The starting design is a nanobody modelled against Cofilin-1B, an actin-binding protein from Dictyostelium discoideum. All structures and binding effects described here are predicted by computation, not measured in a laboratory.

Target sequence: MSSGIALAPNCVSTFNDLKLGRKYGGIIYRISDDSKEIIVDSTLPAGCSFDEFTKCLPENECRYVVLDYQYKEEGAQKSKICFVAWCPDTANIKKKMMATSSKDSLRKACVGIQVEIQGTDASEVKDSCFYEKCTKI

Starting nanobody: EVQLVESGGGVVQPGGSLRLSCAASGFTFRLDYMYWYRQAAGIERELIASISEDGETRYVDSVKGRFTISRDNSENTMYLQMNSLRAEDTGLYYCAAIDFRRRPFKVYWGQGTLVTVSS

Backbone model:
Amino acid sequence: MSSGIALAPNCVSTFNDLKLGRKYGGIIYRISDDSKEIIVDSTLPAGCSFDEFTKCLPENECRYVVLDYQYKEEGAQKSKICFVAWCPDTANIKKKMMATSSKDSLRKACVGIQVEIQGTDASEVKDSCFYEKCTKI
Amino acid sequence: EVQLVESGGGVVQPGGSLRLSCAASGFTFRLDYMYWYRQAAGIERELIASISEDGETRYVDSVKGRFTISRDNSENTMYLQMNSLRAEDTGLYYCAAIDFRRRPFKVYWGQGTLVTVSS
Repeated sequence: MSSGIALAPNCVSTFNDLKLGRKYGGIIYRISDDSKEIIVDSTLPAGCSFDEFTKCLPENECRYVVLDYQYKEEGAQKSKICFVAWCPDTANIKKKMMATSSKDSLRKACVGIQVEIQGTDASEVKDSCFYEKCTKI
Repeated sequence: EVQLVESGGGVVQPGGSLRLSCAASGFTFRLDYMYWYRQAAGIERELIASISEDGETRYVDSVKGRFTISRDNSENTMYLQMNSLRAEDTGLYYCAAIDFRRRPFKVYWGQGTLVTVSS
């Protein structure tokens, strides 16, 4: 766990807007350019598709994502709040190490995460990966 | 500044039709995704349809087969053709848009246009 990277003030309130307020379908977090904070980078509106979520993942930069994952199981519409740690193999090594060591501070502050996904390439963040984890719980 | 302006709302009888428009201005590139949301009284705003820059469409089950989303990229305008309207379709209809090419990307919202389905 990185002792030098704090959460920006709105990280938890934005998460609660997704969890409790159903305001967002997804939240993109990143480490700030000065490496001092985890900040809210962008938000996706409620109802956005899985494809829109994948467009939020940069090819060679690390992100954390909270996704309100929508799926159907046996005909019933369901959802689970997923935490995604996106650290692609092509990202800078120092930035990957920083993102990995800082993950738990955000993850723990987002009370109510039901599923966690680690992704280093597109094959690890496919819709089927989320579905399998969400239905096996 | 990107601005979205909805039009075409009004009062119609059940079974009737309306066509909504959302005109987008103030940007240098086409928007990636455009959306129609609706908000009934006392209910949170809900997505009902979306369309990508390439014309791929998505609908929620409650409007599938009755509503058709389309866009004219040369005029930066999105449309919602609403047929076979029902009382539960009554609400404030919002246009929204996202440009994923910007970092951080932004979500733009219109002011809404009111649709009332009543006898």

Residues are numbered sequentially along each chain, not by an antibody scheme. The binder's Y33 and Y35 in CDR1 and F100 in CDR3 gather around E52 on a target helix. The binder's F105 lies between that helix and neighbouring strands, while its framework residues Y37 and L47 meet a target loop at A46 and G47.

What does E to S at position 56 do? This CDR2 glutamate has no lasting contact with the target. Predicted binding is unchanged, and serine finds no partner either. The starting design remains the template, the best design so far and the basis of the next mutant.

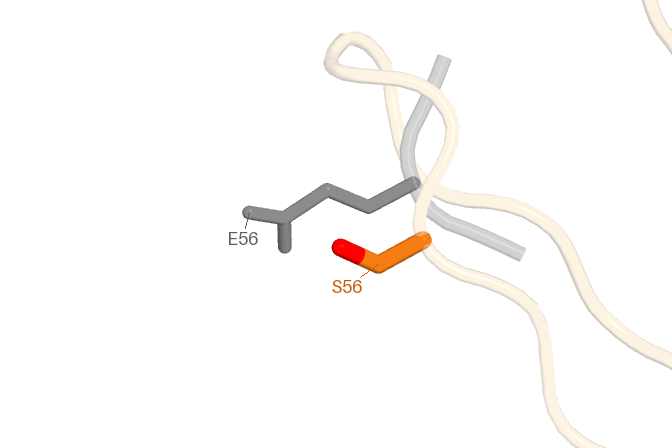
E to S at position 56, with no target residue near enough to draw; close-ups show old side chains in gray, new ones in orange and target residues in blue. In every panel, a dashed line is a polar contact in that particular model; the description keeps to bonds found in a majority of the models.

What if Y to N at positions 33 and 35 joins R to D at position 103? Both tyrosines rest on target E52, with Y35 hydrogen bonding to it and Y33 also touching target K55. In CDR3, R103 hydrogen bonds to that lysine's backbone. The mutant ranks far lower and cannot be placed reliably. Losing two rings and these bonds probably matters, though the effects cannot be separated here.

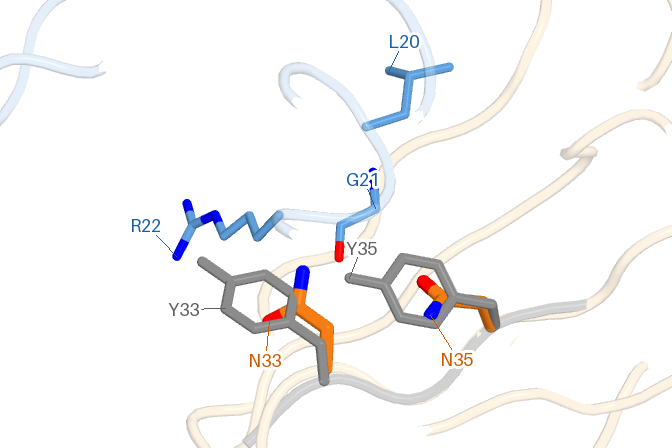
Y to N at positions 33 and 35, overlaid, with target L20, G21 and R22.

How does P to H at position 104 fare? This CDR3 proline only grazes target D41 and S42. The mutation is predicted to be tolerated, but is not kept. Histidine touches target R30 and hydrogen bonds to D41, a benefit perhaps offset by lost packing at the binder's I98 and F100.

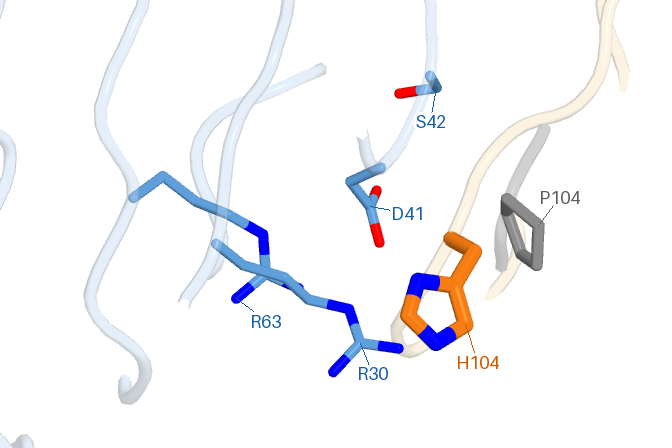
P to H at position 104, with target R30, D41, S42 and R63.

What follows from R to H at position 58? The CDR2 arginine hydrogen bonds to the backbone of target G47 and leans on S49. Predicted binding is much weaker, with no dependable binding position. Histidine may be too short to reach this loop, and it is usually uncharged.

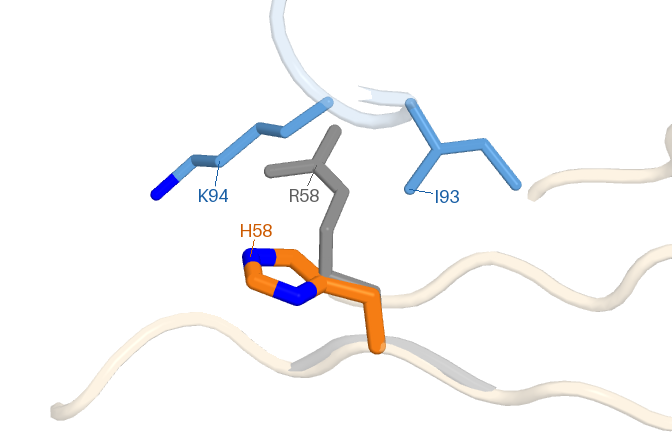
R to H at position 58, overlaid, with target I93 and K94.

What about F to S at position 29? This CDR1 phenylalanine does not steadily engage the target. The mutant ranks about level with the template, which stays. Serine also remains off the interface, probably explaining the indifference.

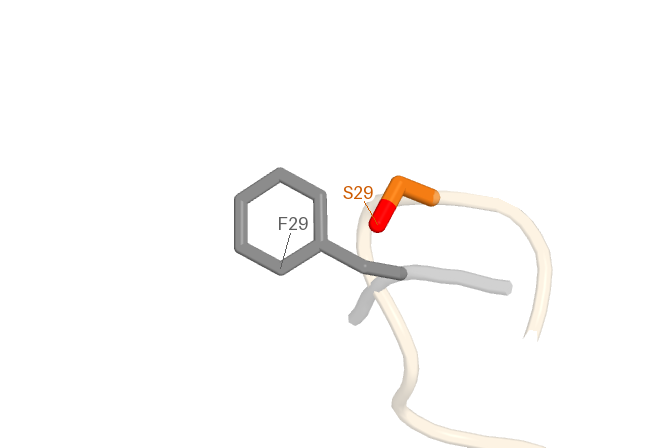
F to S at position 29, with no target residue in drawing range.

What does Y to N at position 35 do alone? The tyrosine both packs against target E52 and hydrogen bonds to it. The result is a large predicted loss, and the binder's placement becomes uncertain. Asparagine can donate a hydrogen bond, but likely lacks the reach and broad surface needed here.

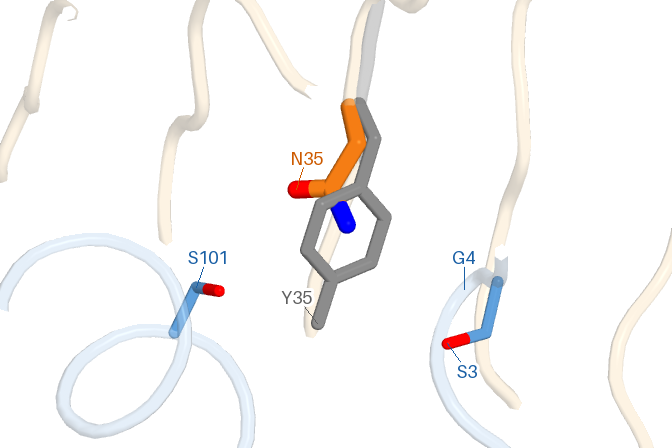
Y to N at position 35, overlaid, with target S3, G4 and S101.

How does the design respond to F to S at position 105? The ring nestles among target I28, S42, T43, L44 and C56. Predicted binding is sharply reduced, and no convincing arrangement emerges. A small polar serine would probably leave this partly hydrophobic patch unfilled.

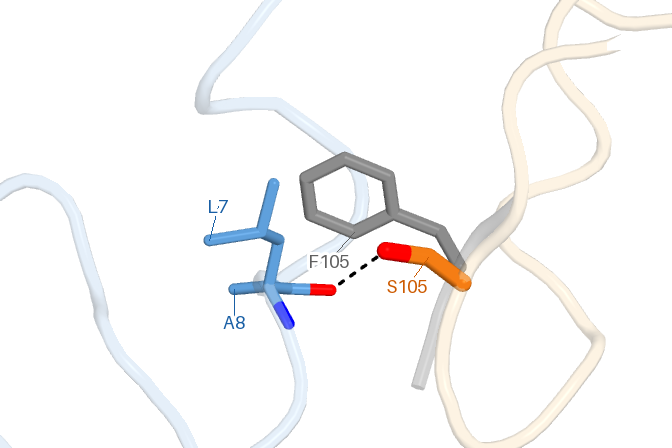
F to S at position 105, overlaid, with target L7 and A8.

What comes of combining Y to F at position 33, D to N at position 99 and V to R at position 107? Y33 lies against target E52 and K55. In CDR3, D99 has no regular partner and V107 brushes target T43 and P45. The combination is predicted to be very damaging, leaving the complex poorly defined. A bulky arginine might crowd the target strand, but this mutant does not isolate the cause.

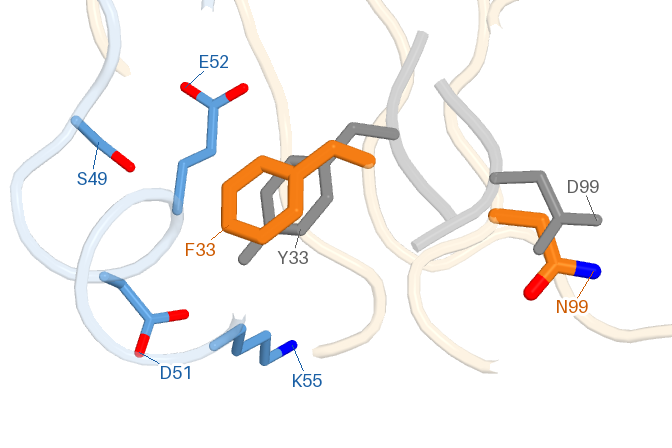
Y to F at position 33 and D to N at position 99, with target S49, D51, E52 and K55.

And Y to F at position 33 by itself? The tyrosine being replaced touches target E52 and K55. Predicted binding is improved, and this mutant becomes the template. Phenylalanine keeps both contacts, suggesting that the ring does the work against their carbon stems, while the hydroxyl may be costly to bury. The preceding loss therefore seems to involve the other two mutations.

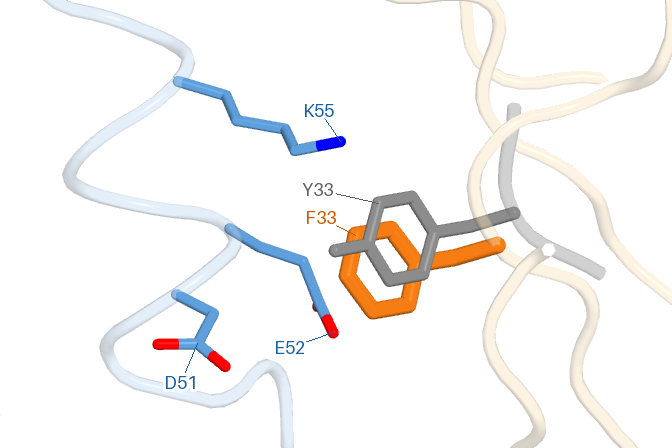
Y to F at position 33, with target D51, E52 and K55.

What is the effect of E to D at position 53? This CDR2 glutamate makes no persistent target contact. Predicted binding is essentially unchanged, and the template stays. Aspartate keeps the charge and also lacks a partner, so the shortening probably matters little.

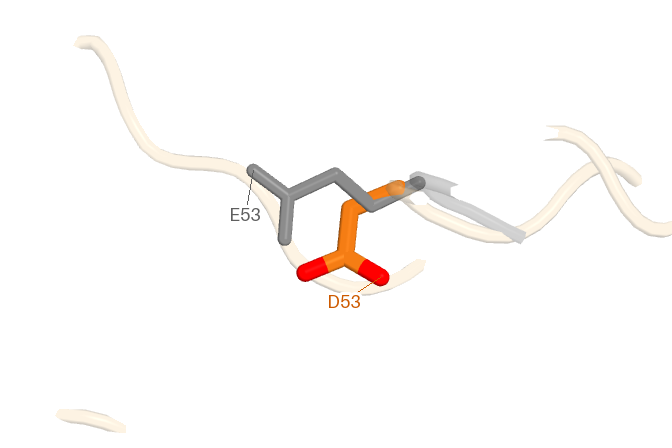
E to D at position 53, with no target residue close enough to show.

How does V to T at position 107 turn out? In this template, valine sits against target P45. The mutant ranks far lower. Threonine still touches P45, while the binder's Y35 shifts its packing from target C48 to P45. These modest changes do not explain so large a drop.

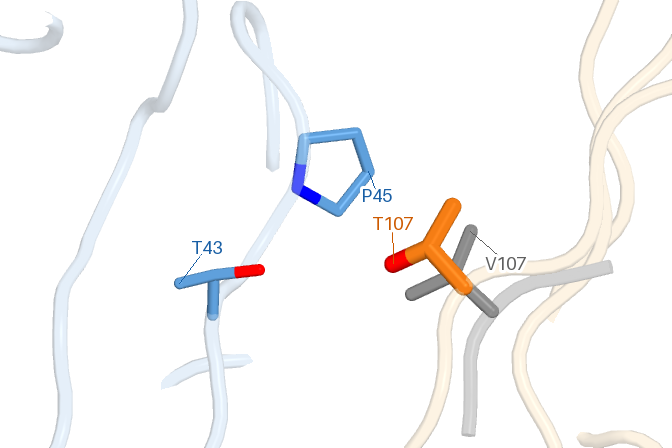
V to T at position 107, with target T43 and P45.

What happens when V to T at position 107 comes with R to P at position 102 and K to E at position 106? Of these CDR3 residues, only valine consistently touches the target, at P45. Predicted binding is stronger, and all three mutations enter the template. Threonine keeps that contact, the binder's Y35 shifts as before, and P102 and E106 find no steady partners. Since threonine alone brings a predicted loss, its companions may compensate through loop shape or charge, though neither can be credited individually.

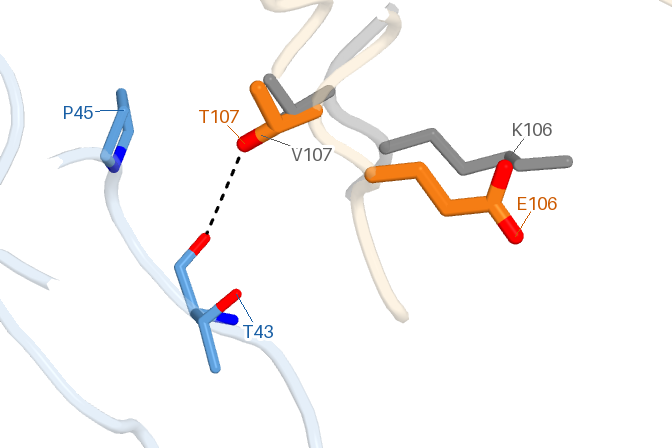
V to T at position 107 and K to E at position 106, with target T43 and P45.

Where does F to E at position 100 lead? The ring covers target L44, E52, K55 and C56. There is a large predicted loss, with no trustworthy fit between the proteins. Glutamate probably sacrifices hydrophobic packing while bringing negative charge close to target E52.

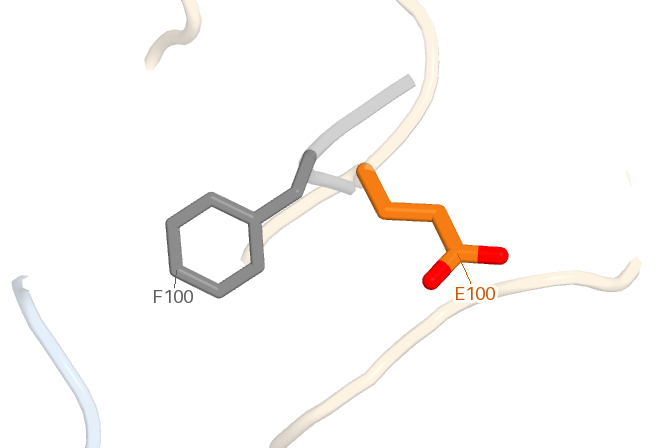
F to E at position 100, overlaid, with no target residue near enough to draw.

What do F to S at position 29, L to P at position 31 and E to S at position 56 do together? Neither CDR1 residue holds a target contact, but the binder's E56 now lies near the similarly charged target D51. The mutant ranks higher and becomes the template. None of the new residues steadily touches the target, though the binder's R103 gains packing against target P58. Relief of charge repulsion may help, but each serine alone changed little in the starting design, so the proline or the altered background could also matter.

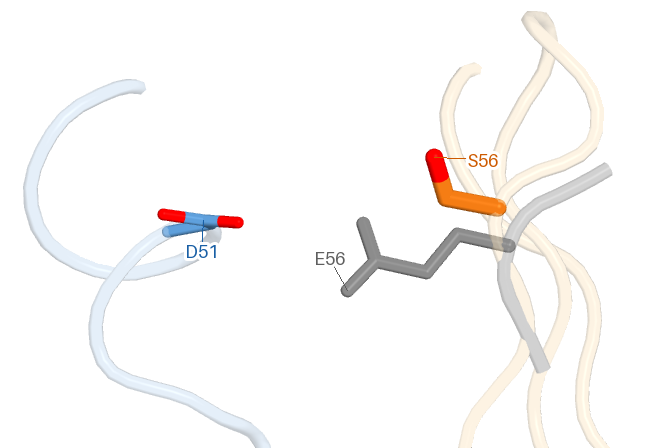
E to S at position 56, with target D51.

What about F to H at position 33, F to R at position 100 and P to M at position 104? Both rings meet target E52 and K55, with F100 also reaching target L44 and C56, and the proline rests on target D41. Predicted binding is greatly reduced, and the binder has no well-supported position. Making both aromatic sites more polar is a plausible cause, although methionine may contribute.

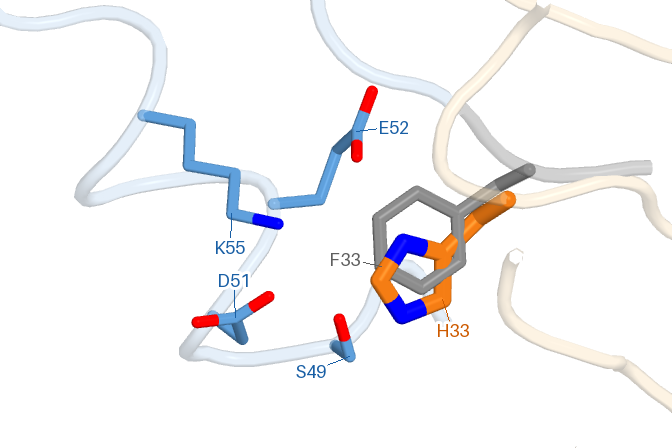
F to H at position 33, with target S49, D51, E52 and K55.

How does R to F at position 103 compare with the template? Arginine hydrogen bonds to the backbone of target K55 and C56 and lies against P58. Predicted binding is weaker. Phenylalanine touches target C56, but its ring cannot donate hydrogen bonds to the end of the helix, which likely accounts for the loss.

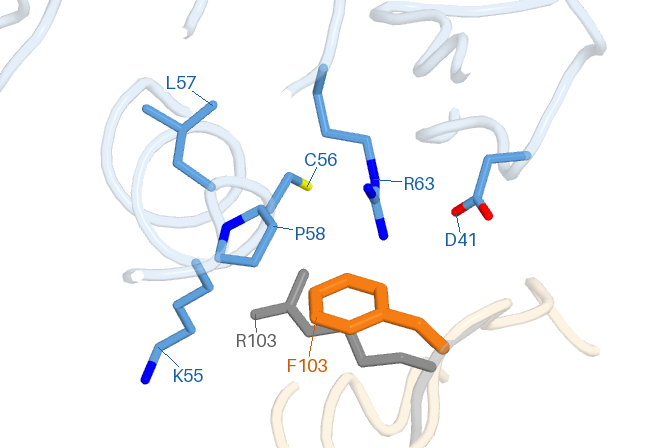
R to F at position 103, with target residues including K55, C56 and P58.

What results from F to W at position 105? Phenylalanine contacts target I28, S42, L44 and C56, and its backbone hydrogen bonds to S42. The mutation is predicted to be highly damaging, and the docking becomes unreliable. Tryptophan may be too large where serine was too small, suggesting a close requirement for shape.

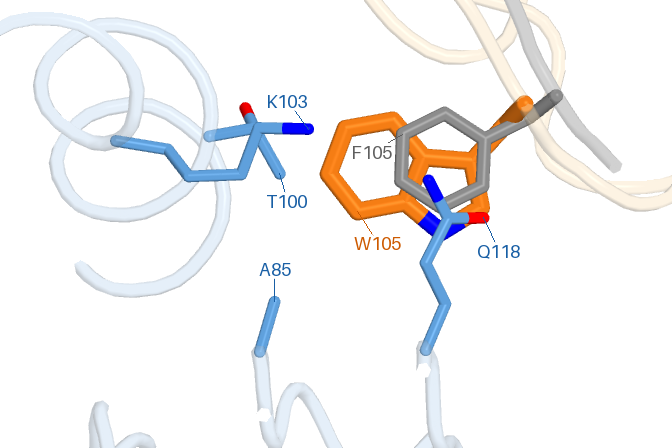
F to W at position 105, overlaid, with target A85, T100, K103 and Q118.

What does D to S at position 99 change? This CDR3 aspartate has no stable target partner. There is a slight predicted gain, and the mutation is kept. Serine has no partner either, so the contacts offer no explanation.

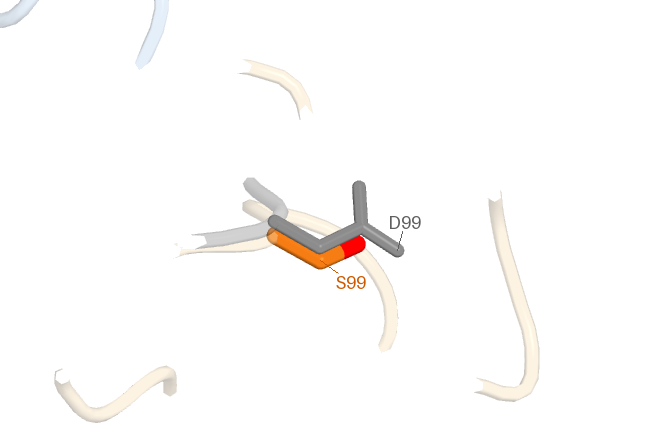
D to S at position 99, with no target residue in drawing range.

This mutant is the best design overall, ranking far higher than the start, with a confidently modelled interface. It carries the new residues S29, P31, F33, S56, S99, P102, E106 and T107.

Final nanobody: EVQLVESGGGVVQPGGSLRLSCAASGFTSRPDFMYWYRQAAGIERELIASISEDGSTRYVDSVKGRFTISRDNSENTMYLQMNSLRAEDTGLYYCAAISFRPRPFETYWGQGTLVTVSS

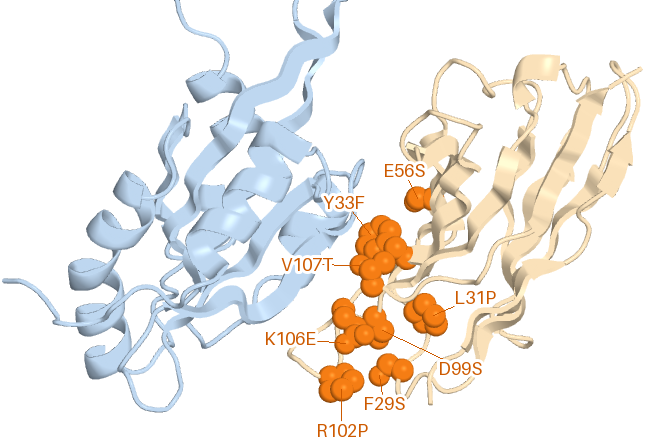
The whole final complex, with the target pale blue, the binder pale orange and side chains that differ from the start as orange spheres.

Against this target, the predictions favor a binder with an aromatic core: phenylalanine at positions 33 and 100 against target E52 and K55, tyrosine at 35 to hydrogen bond to target E52, and phenylalanine at 105 against target I28, L44 and C56. Around it, they favor arginine at 58 beside target S49 and at 103 to bond with the backbone of target C56. The binder's Y37 and L47 keep their loop contacts, though neither is varied.

Positions outside the interface appear to offer more freedom, but context matters: threonine at 107, against target P45, is favored only alongside the binder's P102 and E106. The predictions argue against putting small polar or charged residues in the aromatic core, enlarging the ring at 105, or trading either interface arginine for a ring.